# Designing a minibinder against a cupin

A phenylalanine on a helix near the N-terminus of this cupin offered an aromatic surface around which a binder could gather. The starting design was a 64-residue minibinder. Nothing described here was made or assayed; all structures and effects on binding are predictions.

Target: MKDMKEFPKFMKNEQNKIDSTLTLEKDKDGYFFEGKDGVQMVIWTYLKDTSTDDHIHRFDEYIACVKGKYTLIINGEEIVLNPGDEYHIPANTLHKSESKMGTRTIHAFDGKRYNKLHHVFNNYFKSL

Starting design: MSRRVRIYIYSDGVLVFEGEISSDDVEDFEIDESELSPNTVLVLESSEPDGKRKKHTFNLNLPQ

The two are predicted to dock like this:
């Protein structure tokens, strides 16, 4: 009955939340976590059908689809991730993606994808 | 094509959850959050394209 249909509450603490108003990553809800040696994990819930522009990371990315459908587009080829599927995107690979509403994904980055700008911005702009 | 991404959760070094993210293989697992310490980590085990396994370890930074 219970699979990873919803991320557990203990992974959705406010201190780990990605502020979409500061990152301009609208229509999805995300939390990020730090590992040793500068690696990060992000869990995403896609609130609408969503797509990204082509972009590159300077580090490897490992993607797992937990629920829904996540499609990568690399060199014009579609790589569809259904629940349980995974894909490794090597560093410096141009890619974009499309996600169905209700999709949930886990992303591991071999580098710093996000920082705590949310907390810094909130503090800096508190007096404005 | 393997659906073998696995998650392990350790609290104070004790394994408290293990499962695959595939909906066909995941059993119900209830974690009493009061049993999780601030020293709780998640290990994500995934595959490289050559079939070798890779593990990433992340701090969940649970509140006290």
């Amino acid at each position: 009955m219970k699979d990873m249909k919803e991320f557990p509450k203990f992974m959705k603490n406010e201190q780990n939340k990605i502020d979409s108003t500061l990152t301009l990553e609208k229509d999805k809800d995300g939390y990020f976590f730090e590992g040793k040696d500068g690696v990060q994990m992000v869990i995403w819930t896609y609130l609408k059908d969503t797509s990204t522009d082509d972009h590159i990371h300077r580090f490897d990315e490992y993607i797992a689809c937990v629920k829904g459908k996540y499609t990568l587009i690399i060199n014009g080829e579609e790589i569809v991730l259904n629940p349980g599927d995974e894909y490794h995107i090597p560093a410096n690979t141009l890619h974009k993606s499309e996600s169905k509403m209700g999709t949930r994904t886990i992303h591991a980055f071999d580098g710093k994808r996000y920082n705590k700008l949310h907390h810094v911005f909130n503090n800096y702009f508190k007096s404005l | 094509m393997s659906r073998r991404v696995r998650i392990y959760i350790y609290s104070d070094g004790v394994l408290v959850f293990e499962g695959e993210i595939s909906s066909d293989d995941v059993e119900d697992f209830e974690i009493d959050e009061s049993e999780l310490s601030p020293n709780t980590v998640l290990v994500l085990e995934s595959s490289e394209p050559d079939g070798k396994r890779k593990k990433h370890t992340f701090n969940l930074n649970l509140p006290q």

That phenylalanine, target F10, was surrounded by binder I9, I31, E33, L36, L60 and L62. Nearby, binder strand 4 paired with the target's backbone at E34, while polar binder side chains met target Y62, E86 and D110. Each new design was compared with the best so far, called the working design. Mutations always refer to the binder.

## Design 1: L60→F/L62→V

L60→F/L62→V was expected to reduce affinity. Both loop leucines had rested against target F10, and L60 also against target F33. The phenylalanine kept these partners and reached target M11 and M41, while the valine stayed on F10. Binder F58, however, lost target F33, so the larger ring may have crowded its neighbor. The starting design was retained.

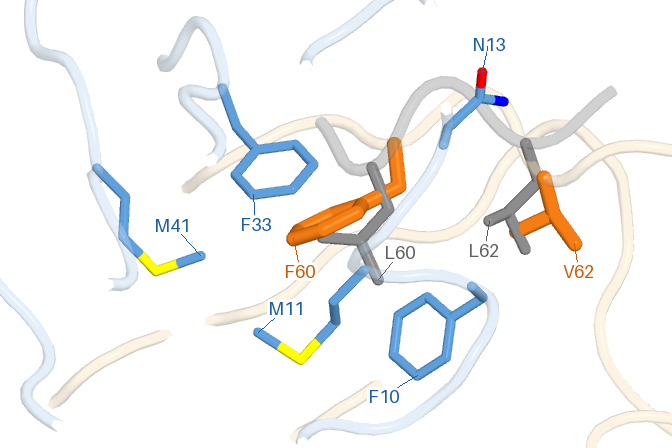
L60→F/L62→V near target F10, M11, F33 and M41, with old side chains gray, new ones orange and target residues blue. In every panel, a dashed line is a polar contact in that particular model; the discussion ignores those that don't recur across predictions.

## Design 2: I21→Y/N61→S

With I21→Y/N61→S, a far weaker binder was expected. Binder I21 had lain against target V66, and the backbone of N61 had hydrogen-bonded to target Q15. No reliable complex emerged. Tyrosine may have been too bulky beside V66, though the serine could also have contributed.

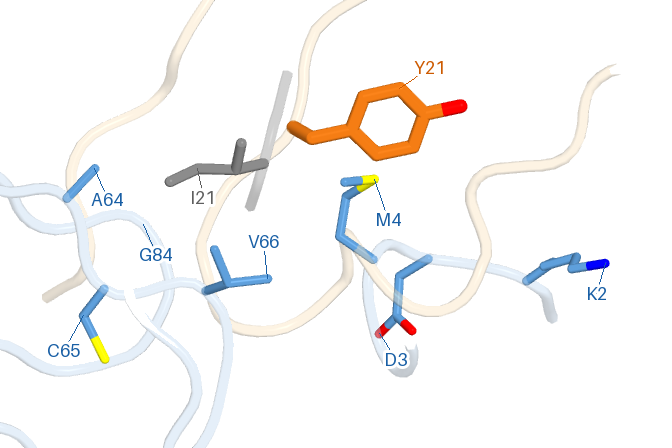
I21→Y laid onto the earlier pose, near target A64, C65 and V66.

## Design 3: R3→H/E27→D

R3→H/E27→D was expected to leave affinity about the same. Binder R3 had no lasting contact, and E27 only grazed target K2. Their replacements brushed target E86 and M4, respectively, suggesting that these loop positions contributed little. Neither mutation was kept.

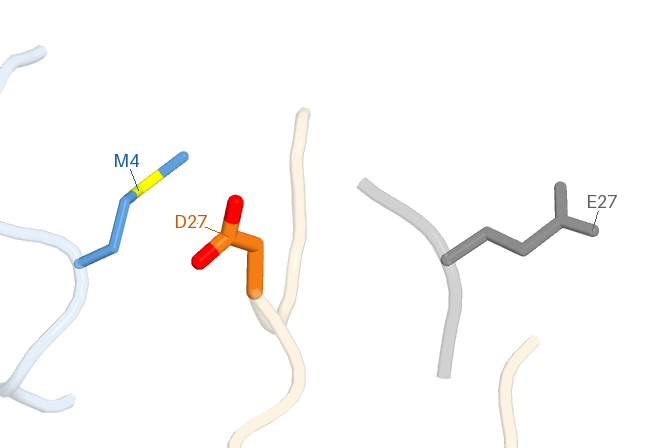
E27→D near target M4, with the old binder laid onto the new pose.

## Design 4: E33→L/S47→P

A large loss of affinity was expected from E33→L/S47→P. Binder E33 had leaned on target F10, and S47, in strand 3, had hydrogen-bonded to target E86 through both backbone and side chain. Proline has neither an amide hydrogen nor a hydroxyl and fits strands poorly, which may explain why the variant could not be docked with confidence.

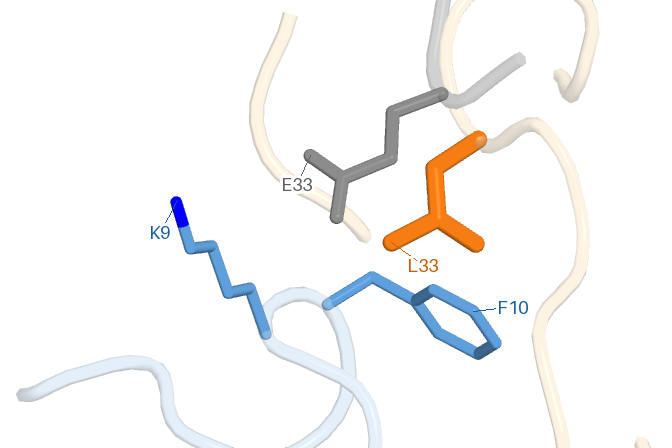
E33→L laid onto the earlier pose, beside target K9 and F10.

## Design 5: F58→H/L62→V

The F58→H/L62→V variant was expected to be a much weaker binder. From strand 4, binder F58 had covered target F33, E34, V39, Q40, M41 and A108. The smaller, more polar histidine probably suited this largely nonpolar patch poorly. No dependable pose was found, whereas design 1, which shared the valine beside target F10, had still docked.

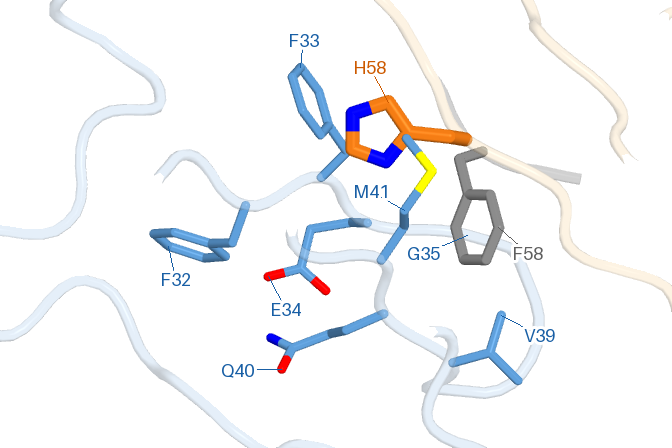
F58→H laid onto the earlier pose, among target F33, V39 and M41.

## Design 6: E27→Y/N59→G

Little change in affinity was expected for E27→Y/N59→G. The tyrosine found no stable partner. Glycine preserved the strand 4 hydrogen bond between binder position 59 and target E34, a backbone interaction that needs no side chain. The starting design remained the working design.

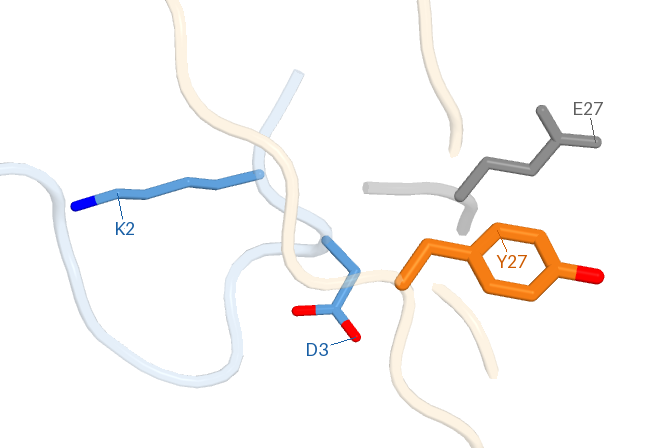
E27→Y near target K2 and D3.

## Design 7: P49→K/L62→I

P49→K/L62→I was expected to enhance affinity. In its loop, binder P49 had contacted only target H88. The lysine lay along target H88 and P90, hydrogen-bonded to target Y87, and made a backbone hydrogen bond to H88. The isoleucine stayed against target F10, and binder E48 and N61 gained target H88 and N16, respectively. Lysine's reach and polar groups offered the likelier explanation, although neither mutation was tried alone. This became the working design.

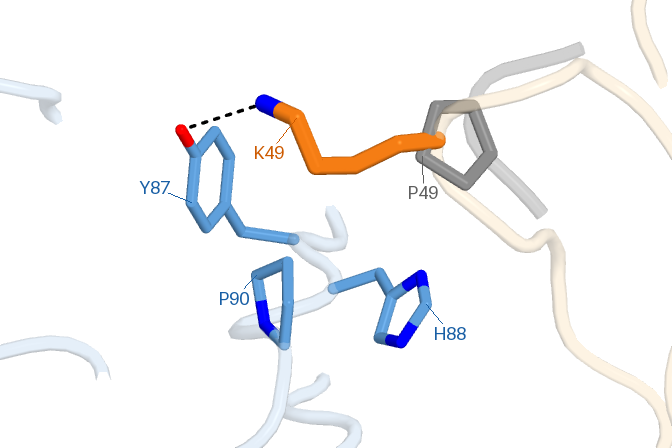
P49→K beside target Y87, H88 and P90.

## Design 8: E33→M/S47→T

Affinity was expected to fall sharply with E33→M/S47→T, and no credible complex was obtained. Threonine retained a hydroxyl for target E86, but its extra methyl group may not have fitted. Alternatively, the binder needed glutamate beside target F10. As in design 4, the two effects could not be separated.

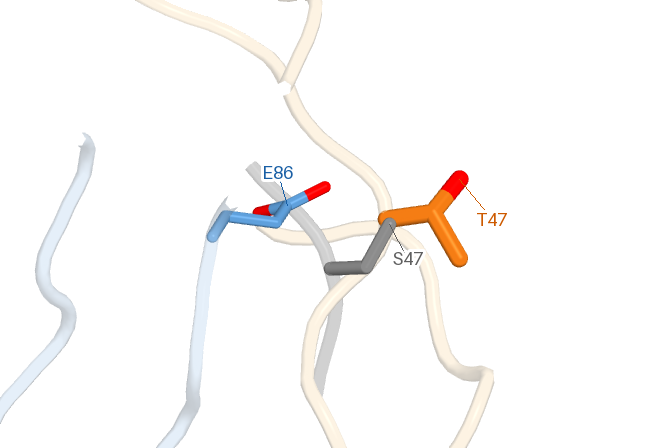
S47→T laid onto the earlier pose, beside target E86.

## Design 9: S46→W/H56→F

S46→W/H56→F was expected to give a weaker binder. Binder S46, in strand 3, had only skimmed target Y62 and E86; tryptophan spread over these and target I63, A64 and A108. In strand 4, phenylalanine kept the packing of H56 but could not hydrogen-bond to target D110. Binder K49 also lost its backbone bond to target H88, and L44 lost target I106. The added bulk apparently did not repay these losses.

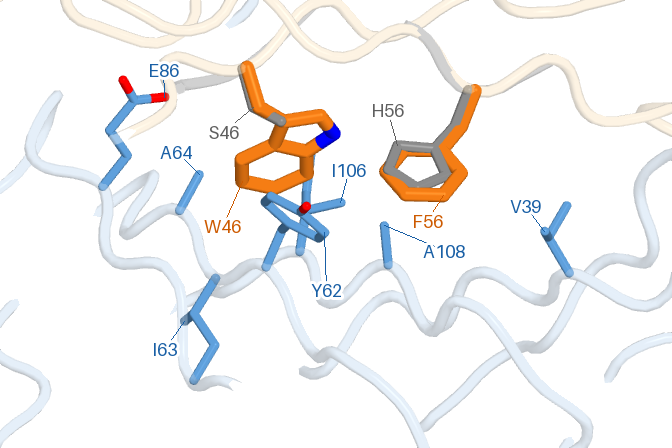
S46→W/H56→F among target V39, Y62, A64, E86 and A108.

## Design 10: I21→S/L60→Q

For I21→S/L60→Q, the expected result was greatly reduced affinity. Binder I21 had covered target V66, and L60 had sat against target F10 and F33. Polar replacements probably weakened one or both hydrophobic patches, and the binder's placement became uncertain.

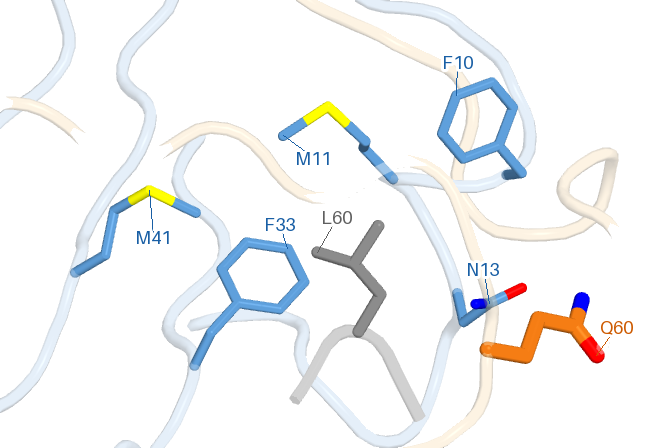
L60→Q laid onto the earlier pose, near target F10, F33 and M41.

## Design 11: E48→H/F58→I

E48→H/F58→I was expected to make a far weaker binder. Binder E48, in strand 3, had hydrogen-bonded to target Y62 and touched H88, but the histidine held no partner. The binder shifted, and the isoleucine left the patch around target F33 and M41, merely grazing target V120. Hydrophobicity alone may not have replaced the flat ring, though losing the glutamate could also have mattered.

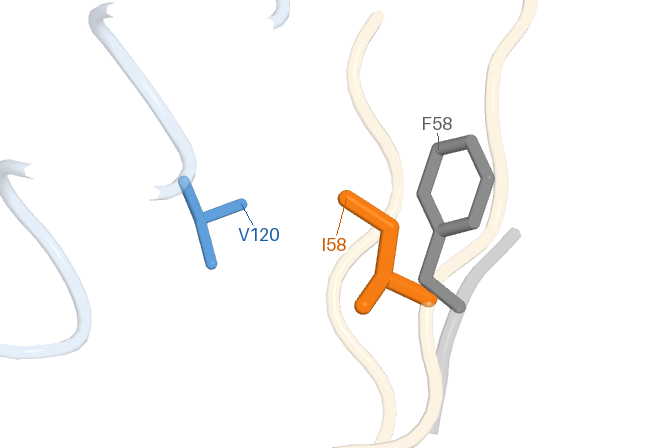
F58→I near target V120, with the old binder laid onto the new pose.

## Design 12: L42→K/L60→F

A steep drop in affinity was expected for L42→K/L60→F. Binder L42, in strand 3, had nestled against target M11 and M41, where a charge would be costly to bury. No trustworthy pose resulted. Because L60→F had still docked beside target F10 in design 1, the lysine was the stronger suspect.

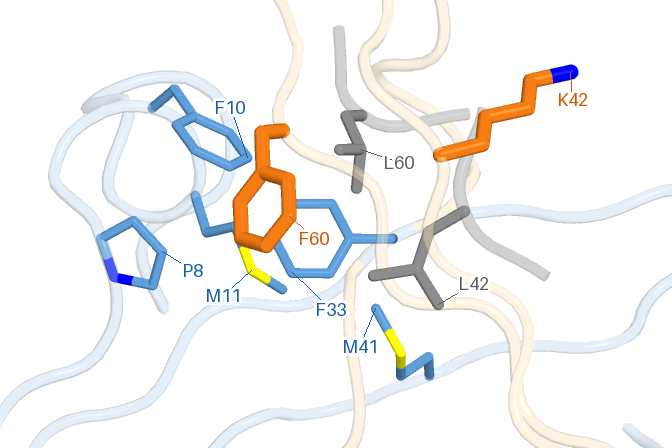
L42→K/L60→F laid onto the earlier pose, near target F10, M11, F33 and M41.

## Design 13: E33→T/F58→M

The E33→T/F58→M design was expected to bind much more weakly, and its position on the target was unresolved. Flexible methionine may have filled the patch at target F33, V39 and M41 less well than a rigid ring. Binder E33 beside target F10 changed too, however, and every design altering it had also docked poorly.

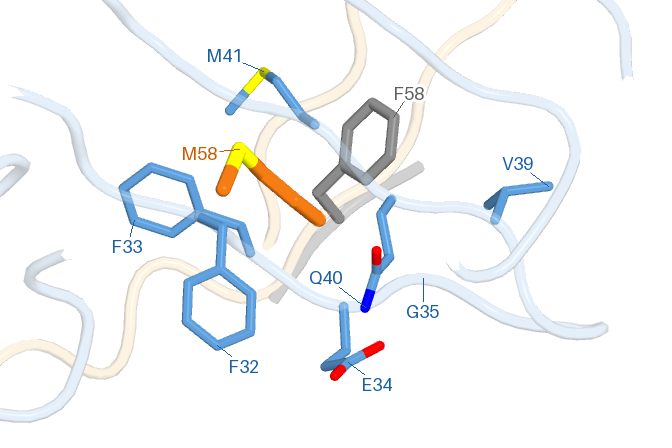
F58→M laid onto the earlier pose, among target F33, V39 and M41.

## Design 14: K49→V/N59→F

K49→V/N59→F was expected to reduce affinity. Valine touched target Y62 and H88 but gave up the lysine's hydrogen bonds to Y87 and H88. Phenylalanine kept the backbone bond to target E34 and lay across E34, G35 and K36, while binder R53 lost its salt bridge to target E86. The lost polar contacts seemed to outweigh the new packing, consistent with design 7.

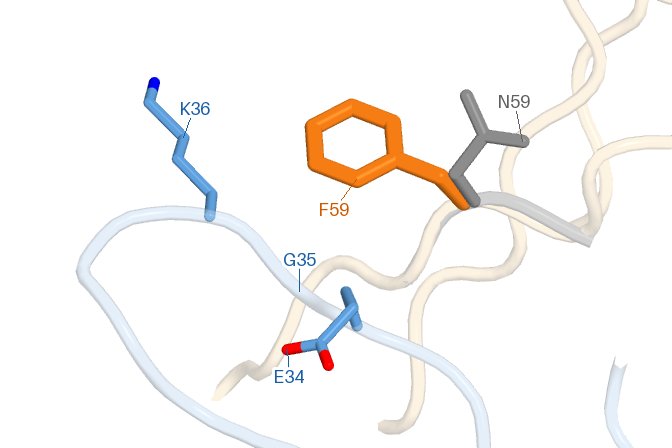
N59→F beside target E34, G35 and K36.

## Design 15: F29→L/L44→H

With F29→L/L44→H, affinity was expected to be much lower. Binder F29, in a loop, had contacted target F10, and L44, in strand 3, had met target I106. Shrinking the first and making the second polar plausibly loosened the hydrophobic packing, and no convincing complex was modelled.

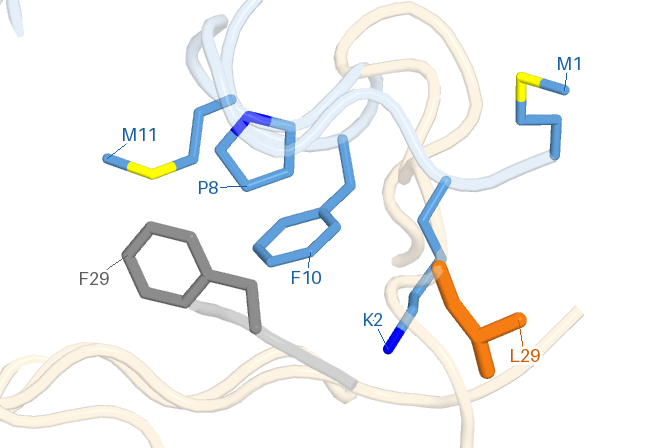
F29→L laid onto the earlier pose, near target P8, F10 and M11.

## Design 16: E27→L/L44→I

A weaker binder was expected from E27→L/L44→I. The new leucine only brushed target V66 and I106. At binder position 44, isoleucine contacted target M41 instead of I106. Since position 27 had tolerated other changes, the altered branching at 44 was the likelier cause, and design 7 stayed the working design.

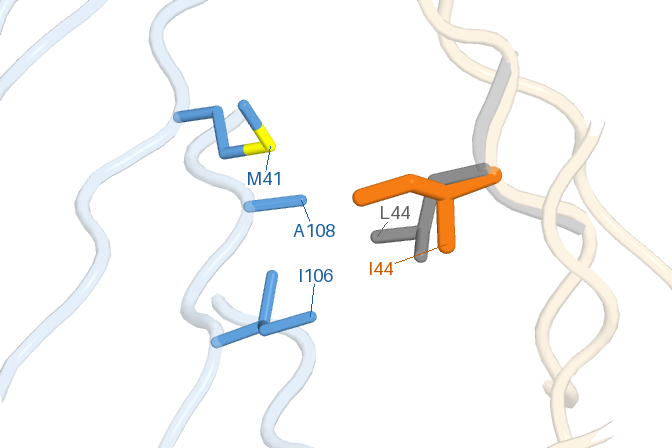
L44→I near target M41, I106 and A108.

## Design 17: D28→F/N59→D

D28→F/N59→D was expected to give a stronger binder. Binder D28 had no persistent contact, whereas the phenylalanine reached from its loop to target P8; aromatic rings often stack well against proline. Aspartate kept the backbone bond to target E34, and binder N61 lost target N16. The new ring contact may explain the gain, though the aspartate's share was unknown. Both mutations entered the working design.

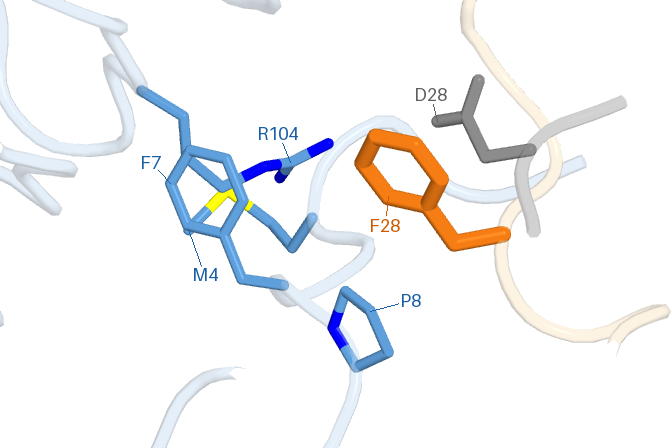
D28→F near target M4, F7, P8 and R104.

## Design 18: D25→Y/K54→A

D25→Y/K54→A was expected to reduce affinity greatly. Binder D25, in a loop, had formed a salt bridge with target K67, whereas tyrosine lay against target V66. In strand 4, K54 had paired with target D110 and hydrogen-bonded to target Y62; alanine kept only nonpolar contact with Y62. Binder E48 also lost target Y62. A new salt bridge from binder K49 to target D60 apparently could not compensate.

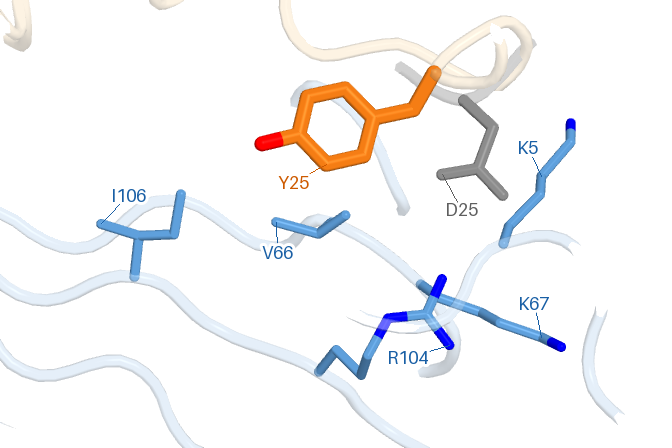
D25→Y near target K5, V66 and K67.

## The final design

Design 17 was the best overall. It carried D28→F/P49→K/N59→D/L62→I, formed a confidently modelled interface, and was expected to be a stronger binder than the starting design.

Final design: MSRRVRIYIYSDGVLVFEGEISSDDVEFFEIDESELSPNTVLVLESSEKDGKRKKHTFDLNIPQ

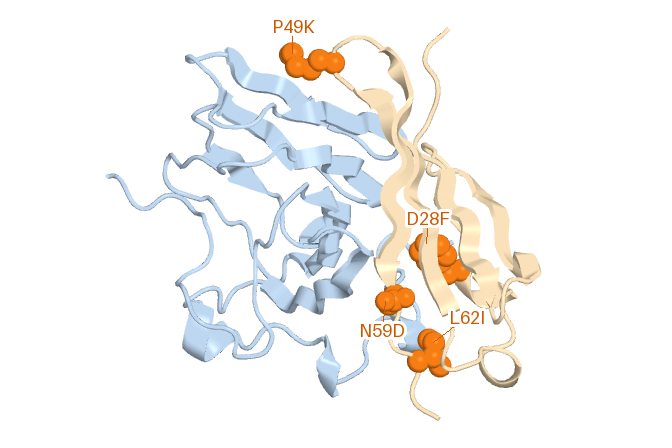
The final complex, with the target pale blue, the binder pale orange, and side chains that differ from the start as orange spheres.

## What the target wants from a binder

The predictions favored a closely fitted hydrophobic center: binder F58 against target F33, V39 and M41, L42 against M11 and M41, L44 against I106, and I21 against V66. Around target F10, they favored binder L60 and I62, with F29 and E33 left intact. An aromatic ring at binder position 28 added contact with target P8.

Beside this center, they favored specific polar partners: binder S47 and R53 for target E86, E48 for Y62, K54 and H56 for D110, K49 for Y87 and H88, and D25 for K67. Binder position 59 bonded to target E34 through its backbone with every side chain tried, and positions 3 and 27 appeared permissive.

The predictions disfavored replacing F58, putting polar or charged groups into the hydrophobic patches, and trading hydrogen bonds or salt bridges for bulk. Because the mutations came in pairs, these preferences for individual positions remained inferences.